# Design review: a minibinder against an aspartate/homoserine dehydrogenase NAD-binding domain

The binder covers a largely hydrophobic surface made of an exposed β-strand edge, the helix beside it and the surrounding loops, with a lysine and an aspartate offering charged partners. This surface belongs to the aspartate/homoserine dehydrogenase NAD-binding domain-containing protein of Enterocloster clostridioformis, and the sequence used here may be only one domain of it.

Target sequence: MIIIGCGVLGSIIADGINDKLVKHYKISAVYDRQQFQAEKLAERLGVKRALSLEEIIAYKPAYVIEAASKEVVESMACDILKAGIDMIILSVGHWRMAD

Starting binder, 81 residues: MTRKERIAAAFQVMGDAGIGVFARPGEPPRPIDPERLTEAELRLILEIFADMLDAMADDPSKMSPALREAREAIKAELARQ

This is the structural model for those sequences.
């Protein structure tokens, strides 16, 4: 799976997956528009950074977990879904029916 | 109320609070339904929700009675697994 958002929420979720779920789920990469945030989390987890939406899609993850913001969902979610990738969207305060 | 019904109710409370949506290609986004998840997916979502609710628990203004009940049901199901 790939995590979009490397702030507080994304870090909590990534740590929980690495601590408790490694038998079933592996974090392949993390992504954040703020590259330094993604760099710090990726280094701490021992995983790679995805550098672009195209790279996220190229990983062919079973899931993308969104833990960033409404603006990220609005800009990225449709392309990820069109690529055939399931999403768990956690920043849903402004999310409505599918675009 | 059965165990399955308690978990379904907890997930409905999370969805009503705007926390967690499963989006699949070609389908409208929907609140996460535990009866439509595999066992591995269910465990993934339970752990995510537990971690999110634990992070919120330090602020009582963010924890409605319904969210507290949801947290308890989620944690009880994790303990069973």
């Amino acid at each position: 799976m790939i995590i979009i958002g490397c702030g507080v929420l994304g870090s909590i979720i990534a740590d929980g997956i690495n601590d408790k779920l490694v038998k079933h789920y592996k974090i392949s990469a993390v992504y954040d528009r703020q590259q330094f945030q993604a760099e710090k989390l990726a280094e701490r987890l021992g995983v790679k950074r995805a550098l672009s939406l195209e790279e996220i899609i190229a990983y062919k993850p079973a899931y993308v977990i969104e833990a960033a913001s409404k603006e990220v969902v609005e800009s990225m979610a449709c392309d990820i879904l069109k690529a055939g990738i399931d999403m768990i969207i956690l920043s849903v305060g402004h999310w409505r029916m599918a675009d | 109320m059965t165990r399955k019904e308690r978990i379904a109710a907890a997930f409905q409370v999370m969805g009503d609070a705007g926390i967690g949506v499963f989006a699949r290609p070609g389908e409208p986004p929907r609140p996460i339904d535990p009866e439509r998840l595999t066992e591995a997916e269910l465990r993934l979502i339970l752990e995510i929700f537990a971690d999110m609710l634990d992070a919120m628990a330090d602020d009582p203004s963010k924890m409605s009675p319904a969210l507290r009940e949801a947290r308890e049901a989620i944690k009880a199901e994790l303990a069973r697994q």

In the starting design, a short binder strand pairs with the target strand through backbone hydrogen bonds to target Met87 and Ile89. The binder's second helix lies across the adjoining surface, reaching from target Tyr25 and Tyr63 to Leu9 and Leu90. All structures and binding changes described here are computational predictions, not experimental observations. Each variant is built on the current lead, the best design up to that point, and every mutation is in the binder.

## 1. Glutamate 27 to arginine, proline 29 to leucine, glutamate 41 to histidine

Binder Glu27 and Pro29 sit in a loop with no lasting target contact. Glu41, in the second helix, makes a backbone hydrogen bond with target Tyr25, and both rests against and hydrogen-bonds to target Tyr63. Together the mutations likely make a much looser binder than the starting design.

No reliable bound arrangement emerges. Disturbing the Tyr63 contact could be responsible, as could freeing a loop that proline had stiffened.

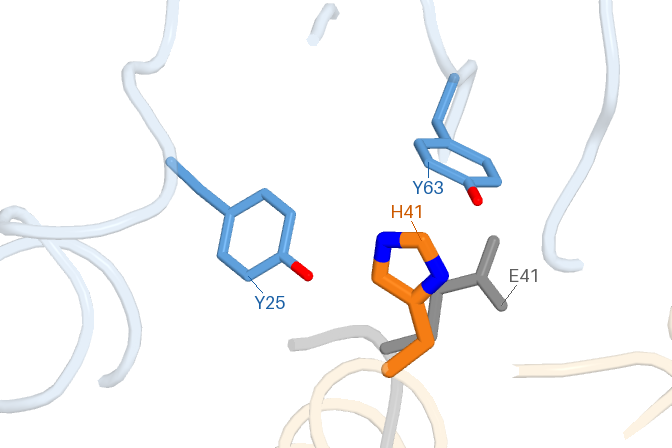
Glutamate 41 to histidine, with the old side chain in gray, the new one in orange, and target Tyr25 and Tyr63 in blue. The close-ups each come from a single predicted structure, whose polar contacts are dashed; only those that persist from model to model count as bonds in the text.

## 2. Valine 21 to tyrosine

Binder Val21 lies in the strand and pairs, backbone to backbone, with target Ile89. Predicted binding by the tyrosine variant surpasses that of the starting design, and it becomes the current lead.

Tyr21 keeps the same hydrogen bond and adds no steady contact. Tyrosine is generally comfortable in β-strands, but the contacts do not explain the gain.

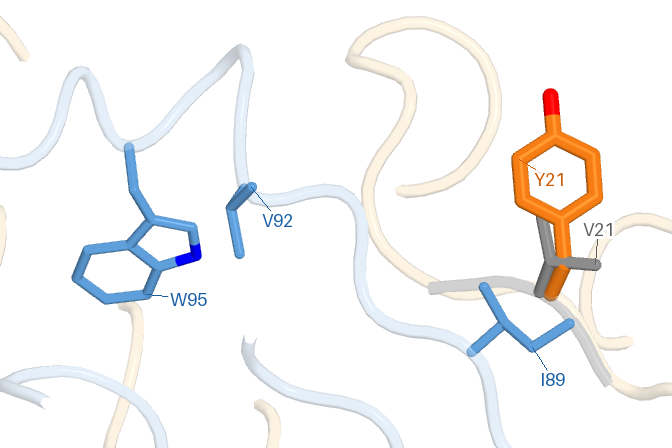
Valine 21 to tyrosine, with target Ile89, Val92 and Trp95.

## 3. Tyrosine 21 to glutamate, isoleucine 45 to lysine

Binder Tyr21 pairs with target Ile89, while Ile45 in the second helix leans on target Ile88. This variant shows far poorer computed binding and is dropped.

The binder has no dependable placement on the target. A plausible cause is the cost of burying lysine's charge against Ile88, though glutamate, a poor strand former, may contribute.

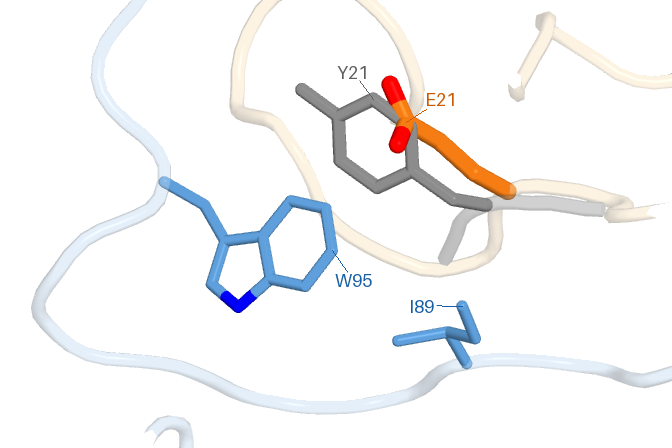
Tyrosine 21 to glutamate, with target Ile89 and Trp95.

## 4. Glycine 20 to asparagine, leucine 44 to glutamate

Binder Gly20, just before the strand, grazes target Ile89 and Leu90. Leu44 in the second helix nestles among target Met1, Ile17 and Tyr25. Checked in silico, the pair looks like a major downgrade.

The complex cannot be modelled with confidence. A carboxylate probably suits the nonpolar site around Leu44 badly, but its effect cannot be separated from the loss of glycine.

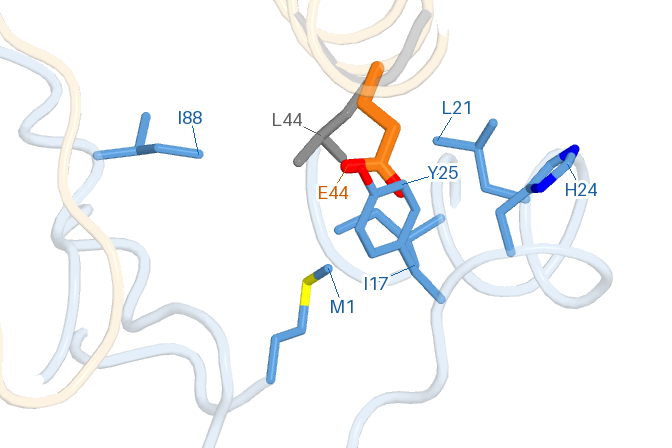
Leucine 44 to glutamate, laid onto the earlier design's pose, with target Met1, Ile17, Leu21 and Tyr25.

## 5. Glycine 20 to tyrosine, arginine 24 to phenylalanine

These positions flank the binder strand: Gly20 lightly meets target Ile89 and Leu90, and Arg24 forms a salt bridge with target Asp86. The two mutations are expected to leave the binder much looser than the current lead.

No clear binding mode remains. Phenylalanine cannot replace the charge pair, and tyrosine may not fit where glycine has no side chain at all. Either could account for the loss.

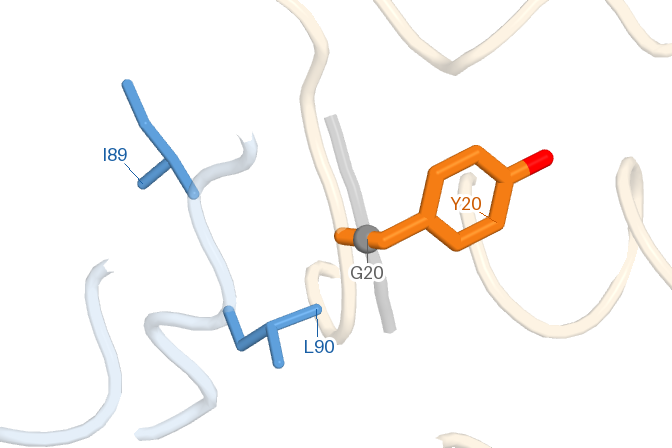
Glycine 20 to tyrosine, with target Ile89 and Leu90.

## 6. Glycine 18 to tyrosine, isoleucine 45 to serine

Binder Gly18, in a loop, brushes target Ser91 and His94, and binder Ile45 covers target Ile88. Modelled binding by this variant trails that of the current lead by a wide margin.

Its position on the target is uncertain. Small, polar serine probably covers Ile88 poorly, while tyrosine may restrict a loop that relies on glycine's flexibility.

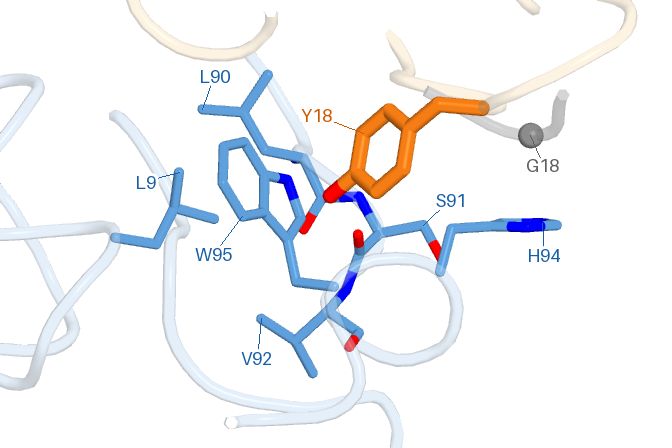
Glycine 18 to tyrosine, superposed on the earlier design's pose, with target Leu90, Ser91, His94 and Trp95.

## 7. Glutamate 47 to glutamine

Binder Glu47, in the second helix, lies against target Lys20 and Leu21 and forms a salt bridge with the lysine. The glutamine variant shows essentially unchanged predicted binding, so the current lead stays.

Gln47 retains the packing without the salt bridge, and binder Ile19 picks up a contact with target Trp95. The charge seems dispensable, perhaps because binder Asp51 also pairs with target Lys20.

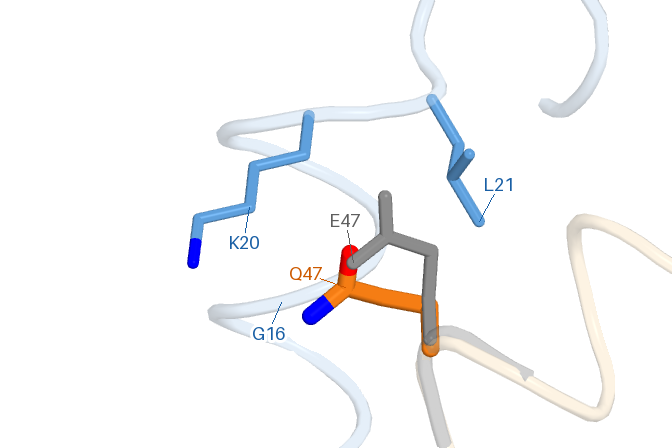
Glutamate 47 to glutamine, with target Gly16, Lys20 and Leu21.

## 8. Arginine 43 to lysine

Binder Arg43, one helical turn earlier, rests on target Leu21. In silico, the change to lysine looks like a wash, and it is not carried forward.

Lys43 still reaches that leucine, and binder Tyr21 gains a contact with target Val92. Arginine and lysine both carry a positive charge on a long hydrocarbon stem, which probably lets either do the job.

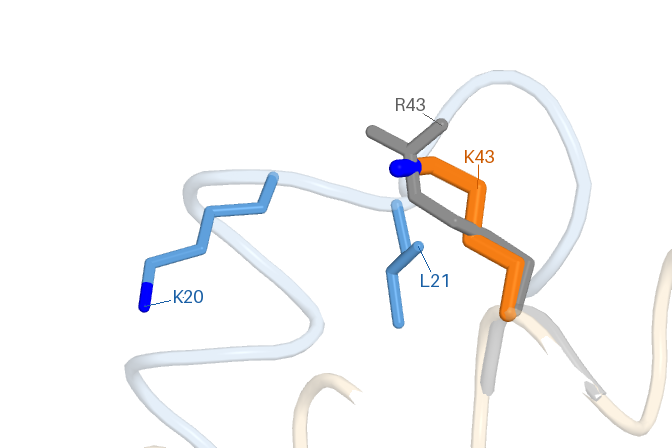
Arginine 43 to lysine, with target Lys20 and Leu21.

## 9. Arginine 43 to valine

The same binder arginine, with its contact to target Leu21, now becomes a short, branched residue. Valine likely makes the binder far looser than the current lead.

Val43 has no sustained contact with the target. Given that lysine is tolerated, reach appears to matter more than hydrophobicity, although valine's weak helix preference and lack of charge may also count.

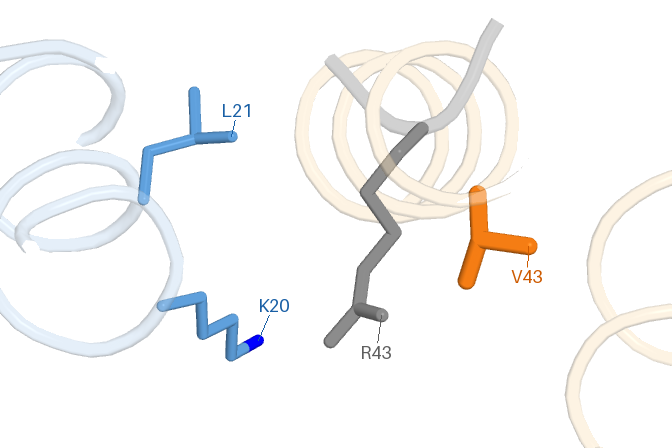
Arginine 43 to valine, with target Lys20 and Leu21.

## 10. Phenylalanine 22 to isoleucine, arginine 43 to glutamine, leucine 44 to phenylalanine

Phe22 in the binder strand touches target Tyr63, Asp86 and Ile88. Binder Arg43 meets target Leu21, and binder Leu44 meets target Met1, Ile17 and Tyr25. Computed binding by the variant falls far behind that of the current lead.

Ile22 only skims target Tyr63 and Met87, and Gln43 loses hold of the target. Phe44 extends to target Ile65 and Ile88, while binder Ile45 loses its own Ile88 contact. The larger ring may displace its neighbour, but any of the three mutations could contribute to the loss.

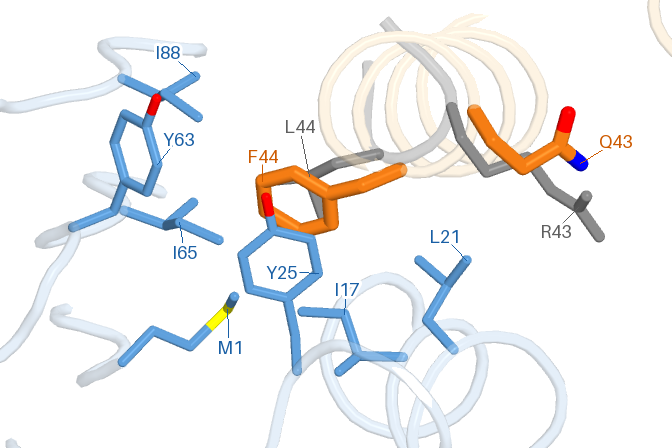
Leucine 44 to phenylalanine and arginine 43 to glutamine, with target Met1, Ile17, Leu21, Tyr25, Ile65 and Ile88.

## 11. Glutamate 41 to phenylalanine

Binder Glu41 hydrogen-bonds with target Tyr25 and Tyr63 and lies against the latter, but also sits near the like charge of target Asp86. The phenylalanine variant shows much poorer predicted binding.

The binder shifts, with Phe41 settling among target Ile17, Leu21, Tyr25 and Ile65. Binder Leu37 and Thr38 gain contacts, but binder Ala40 loses its hydrogen bond to target Tyr25, and Leu44 leaves target Met1 and Tyr25. The ring appears to compete for the site Leu44 normally fills.

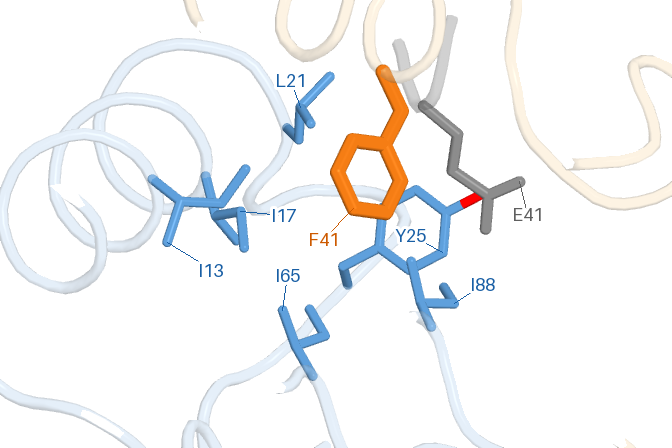
Glutamate 41 to phenylalanine, with the old binder laid onto the new pose beside target Ile17, Leu21, Tyr25 and Ile65.

## 12. Leucine 44 to histidine

Binder Leu44, seated against target Met1, Ile17 and Tyr25, is here mutated alone. Checked computationally, histidine looks like a severe downgrade.

No convincing complex forms in the model. The site probably needs an aliphatic side chain of about leucine's size, a reading that also fits the variants containing glutamate or phenylalanine here.

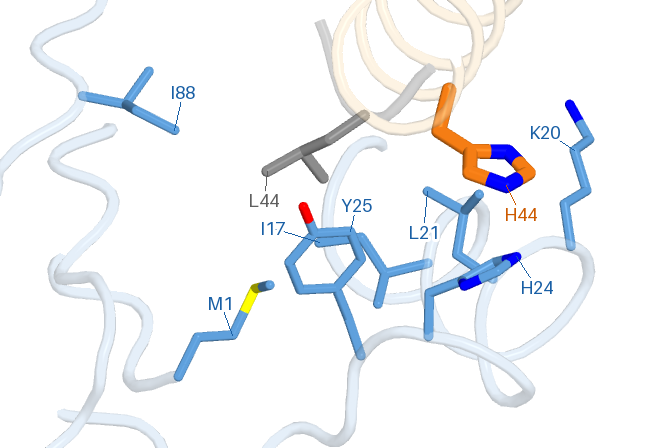
Leucine 44 to histidine, overlaid on the earlier design's pose, with target Met1, Ile17, Leu21 and Tyr25.

## 13. Isoleucine 45 to phenylalanine

Binder Ile45 makes a nonpolar contact with target Ile88. Phenylalanine is predicted to give a much looser binder than the current lead.

Phe45 still touches Ile88, binder Phe22 adds target Met87, and binder Glu41 no longer sits close to target Asp86. These contacts do not explain the loss, though strain from accommodating the ring is one possibility.

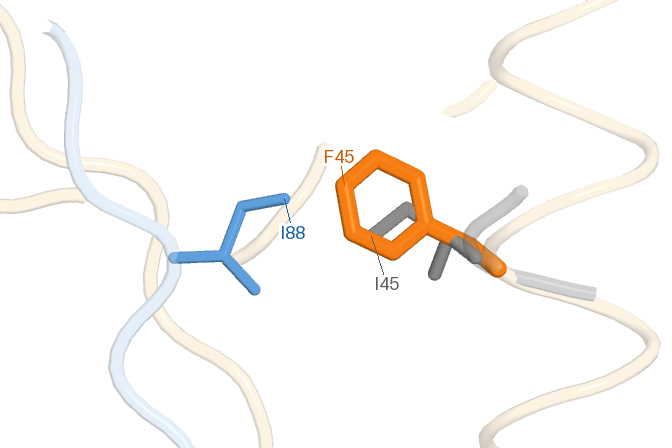
Isoleucine 45 to phenylalanine, with target Ile88.

## 14. Phenylalanine 22 to methionine, phenylalanine 49 to tyrosine

Binder Phe22 spans target Tyr63, Asp86 and Ile88, whereas Phe49 in the second helix has no regular target partner. Modelled binding by this variant exceeds that of the current lead, and both mutations are carried forward.

Met22 keeps only the Ile88 contact, Tyr49 just reaches target Leu90, and binder Arg24 now packs against its salt-bridge partner, target Asp86. Flexible methionine may let the strand settle better, but neither mutation is tested alone.

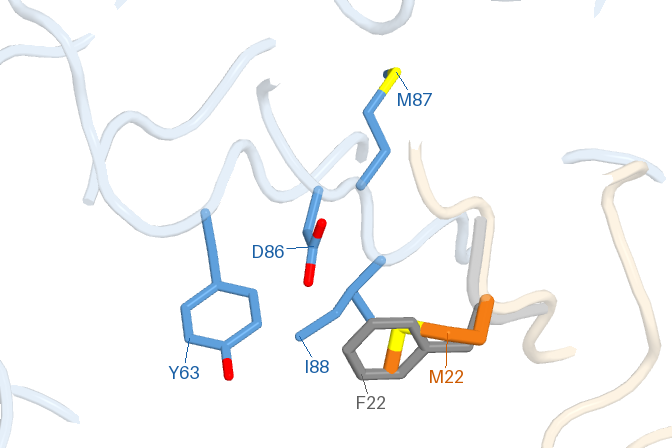
Phenylalanine 22 to methionine, with target Tyr63, Asp86, Met87 and Ile88.

## 15. Alanine 23 to leucine, glutamate 41 to aspartate, methionine 63 to phenylalanine

Ala23 in the binder strand touches target Leu81 and pairs with the backbone of target Met87. Binder Glu41 engages target Tyr63, while the binder's own Met63 sits in a loop without a steady target contact. The variant shows far poorer computed binding than the current lead.

Leu23 adds packing against target Met87 and Ile89, Asp41 hydrogen-bonds to target Tyr25 and Tyr63, and binder Phe63 remains unengaged. Binder Met22 and Leu44 also gain contacts, so the loss has no evident explanation at the interface.

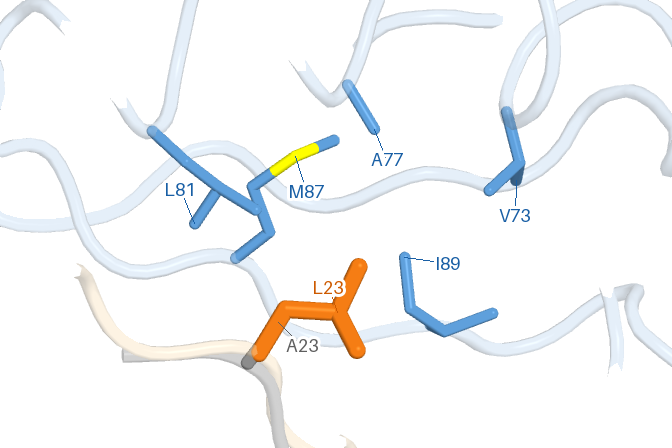
Alanine 23 to leucine, with target Leu81, Met87 and Ile89.

## 16. Leucine 42 to valine, glutamate 47 to glutamine, lysine 62 to arginine

In the binder's second helix, Leu42 has no stable target contact, and Glu47 lies on target Lys20 and Leu21, forming a salt bridge with the former. Binder Lys62, in a loop, grazes target Ala98. In silico the combination looks like an upgrade, and it becomes the current lead.

Val42 stays out of contact, and Gln47 keeps its packing without the salt bridge. Arg62 makes a backbone hydrogen bond with target His94 and lies against target Met97. Binder Ile19 and Met56 also gain contacts with target His94, and binder Met52 with target Ile13. Since Gln47 alone is neutral in an earlier lead, a closer grip on the His94 loop is a plausible reason, though no single mutation can be credited.

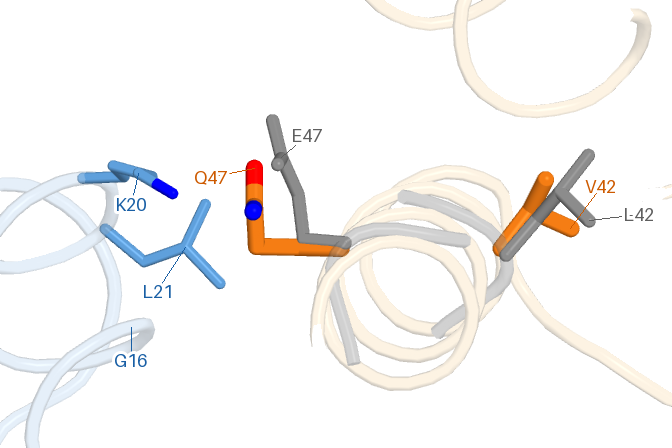
Glutamate 47 to glutamine and leucine 42 to valine, with target Gly16, Lys20 and Leu21.

## The final design and what the target favors

Variant 16 is the best design overall, with predicted binding far better than that of the starting design. Its mutated residues are Tyr21, Met22, Val42, Gln47, Tyr49 and Arg62.

Final sequence: MTRKERIAAAFQVMGDAGIGYMARPGEPPRPIDPERLTEAEVRLILQIYADMLDAMADDPSRMSPALREAREAIKAELARQ

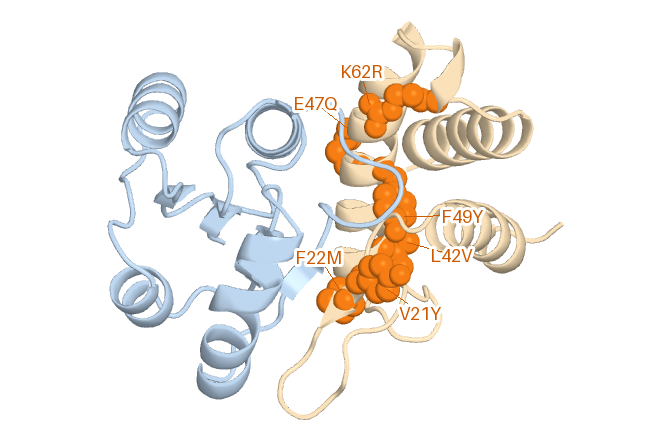
The final complex, with the target in pale blue, the binder in pale orange and the side chains that differ from the start as orange spheres.

The predictions favor a binder strand whose positions 21 and 23 pair with the backbone of target Ile89 and Met87. The preferred version carries Tyr21, Met22 and a small Ala23, followed by Arg24 to meet target Asp86 and Pro25 to cover target Leu81 and the adjoining loop.

Along the second helix, they favor medium-sized aliphatic side chains: Leu44 against target Met1, Ile17 and Tyr25, and Ile45 against target Ile88. Binder Ile48 and Met52 extend this surface and Asp51 pairs with target Lys20, though none of the three is varied. Binder position 41 does best with glutamate beside target Tyr63, position 43 with a long arginine or lysine, and position 47 with either glutamate or glutamine. Contact with the target loop from His94 to Met97, made partly by binder Met56 and Arg62, also appears worth keeping.

The predictions disfavor rings at binder positions 41, 44 and 45, and a short, branched residue at 43. Charged or small polar residues in place of Leu44 or Ile45, and replacements for Gly18 or Gly20, also look risky, although that evidence comes only from combined mutations. Bulk that adds contacts often accompanies weaker predicted binding, so a side chain that fits the existing arrangement is the safer choice.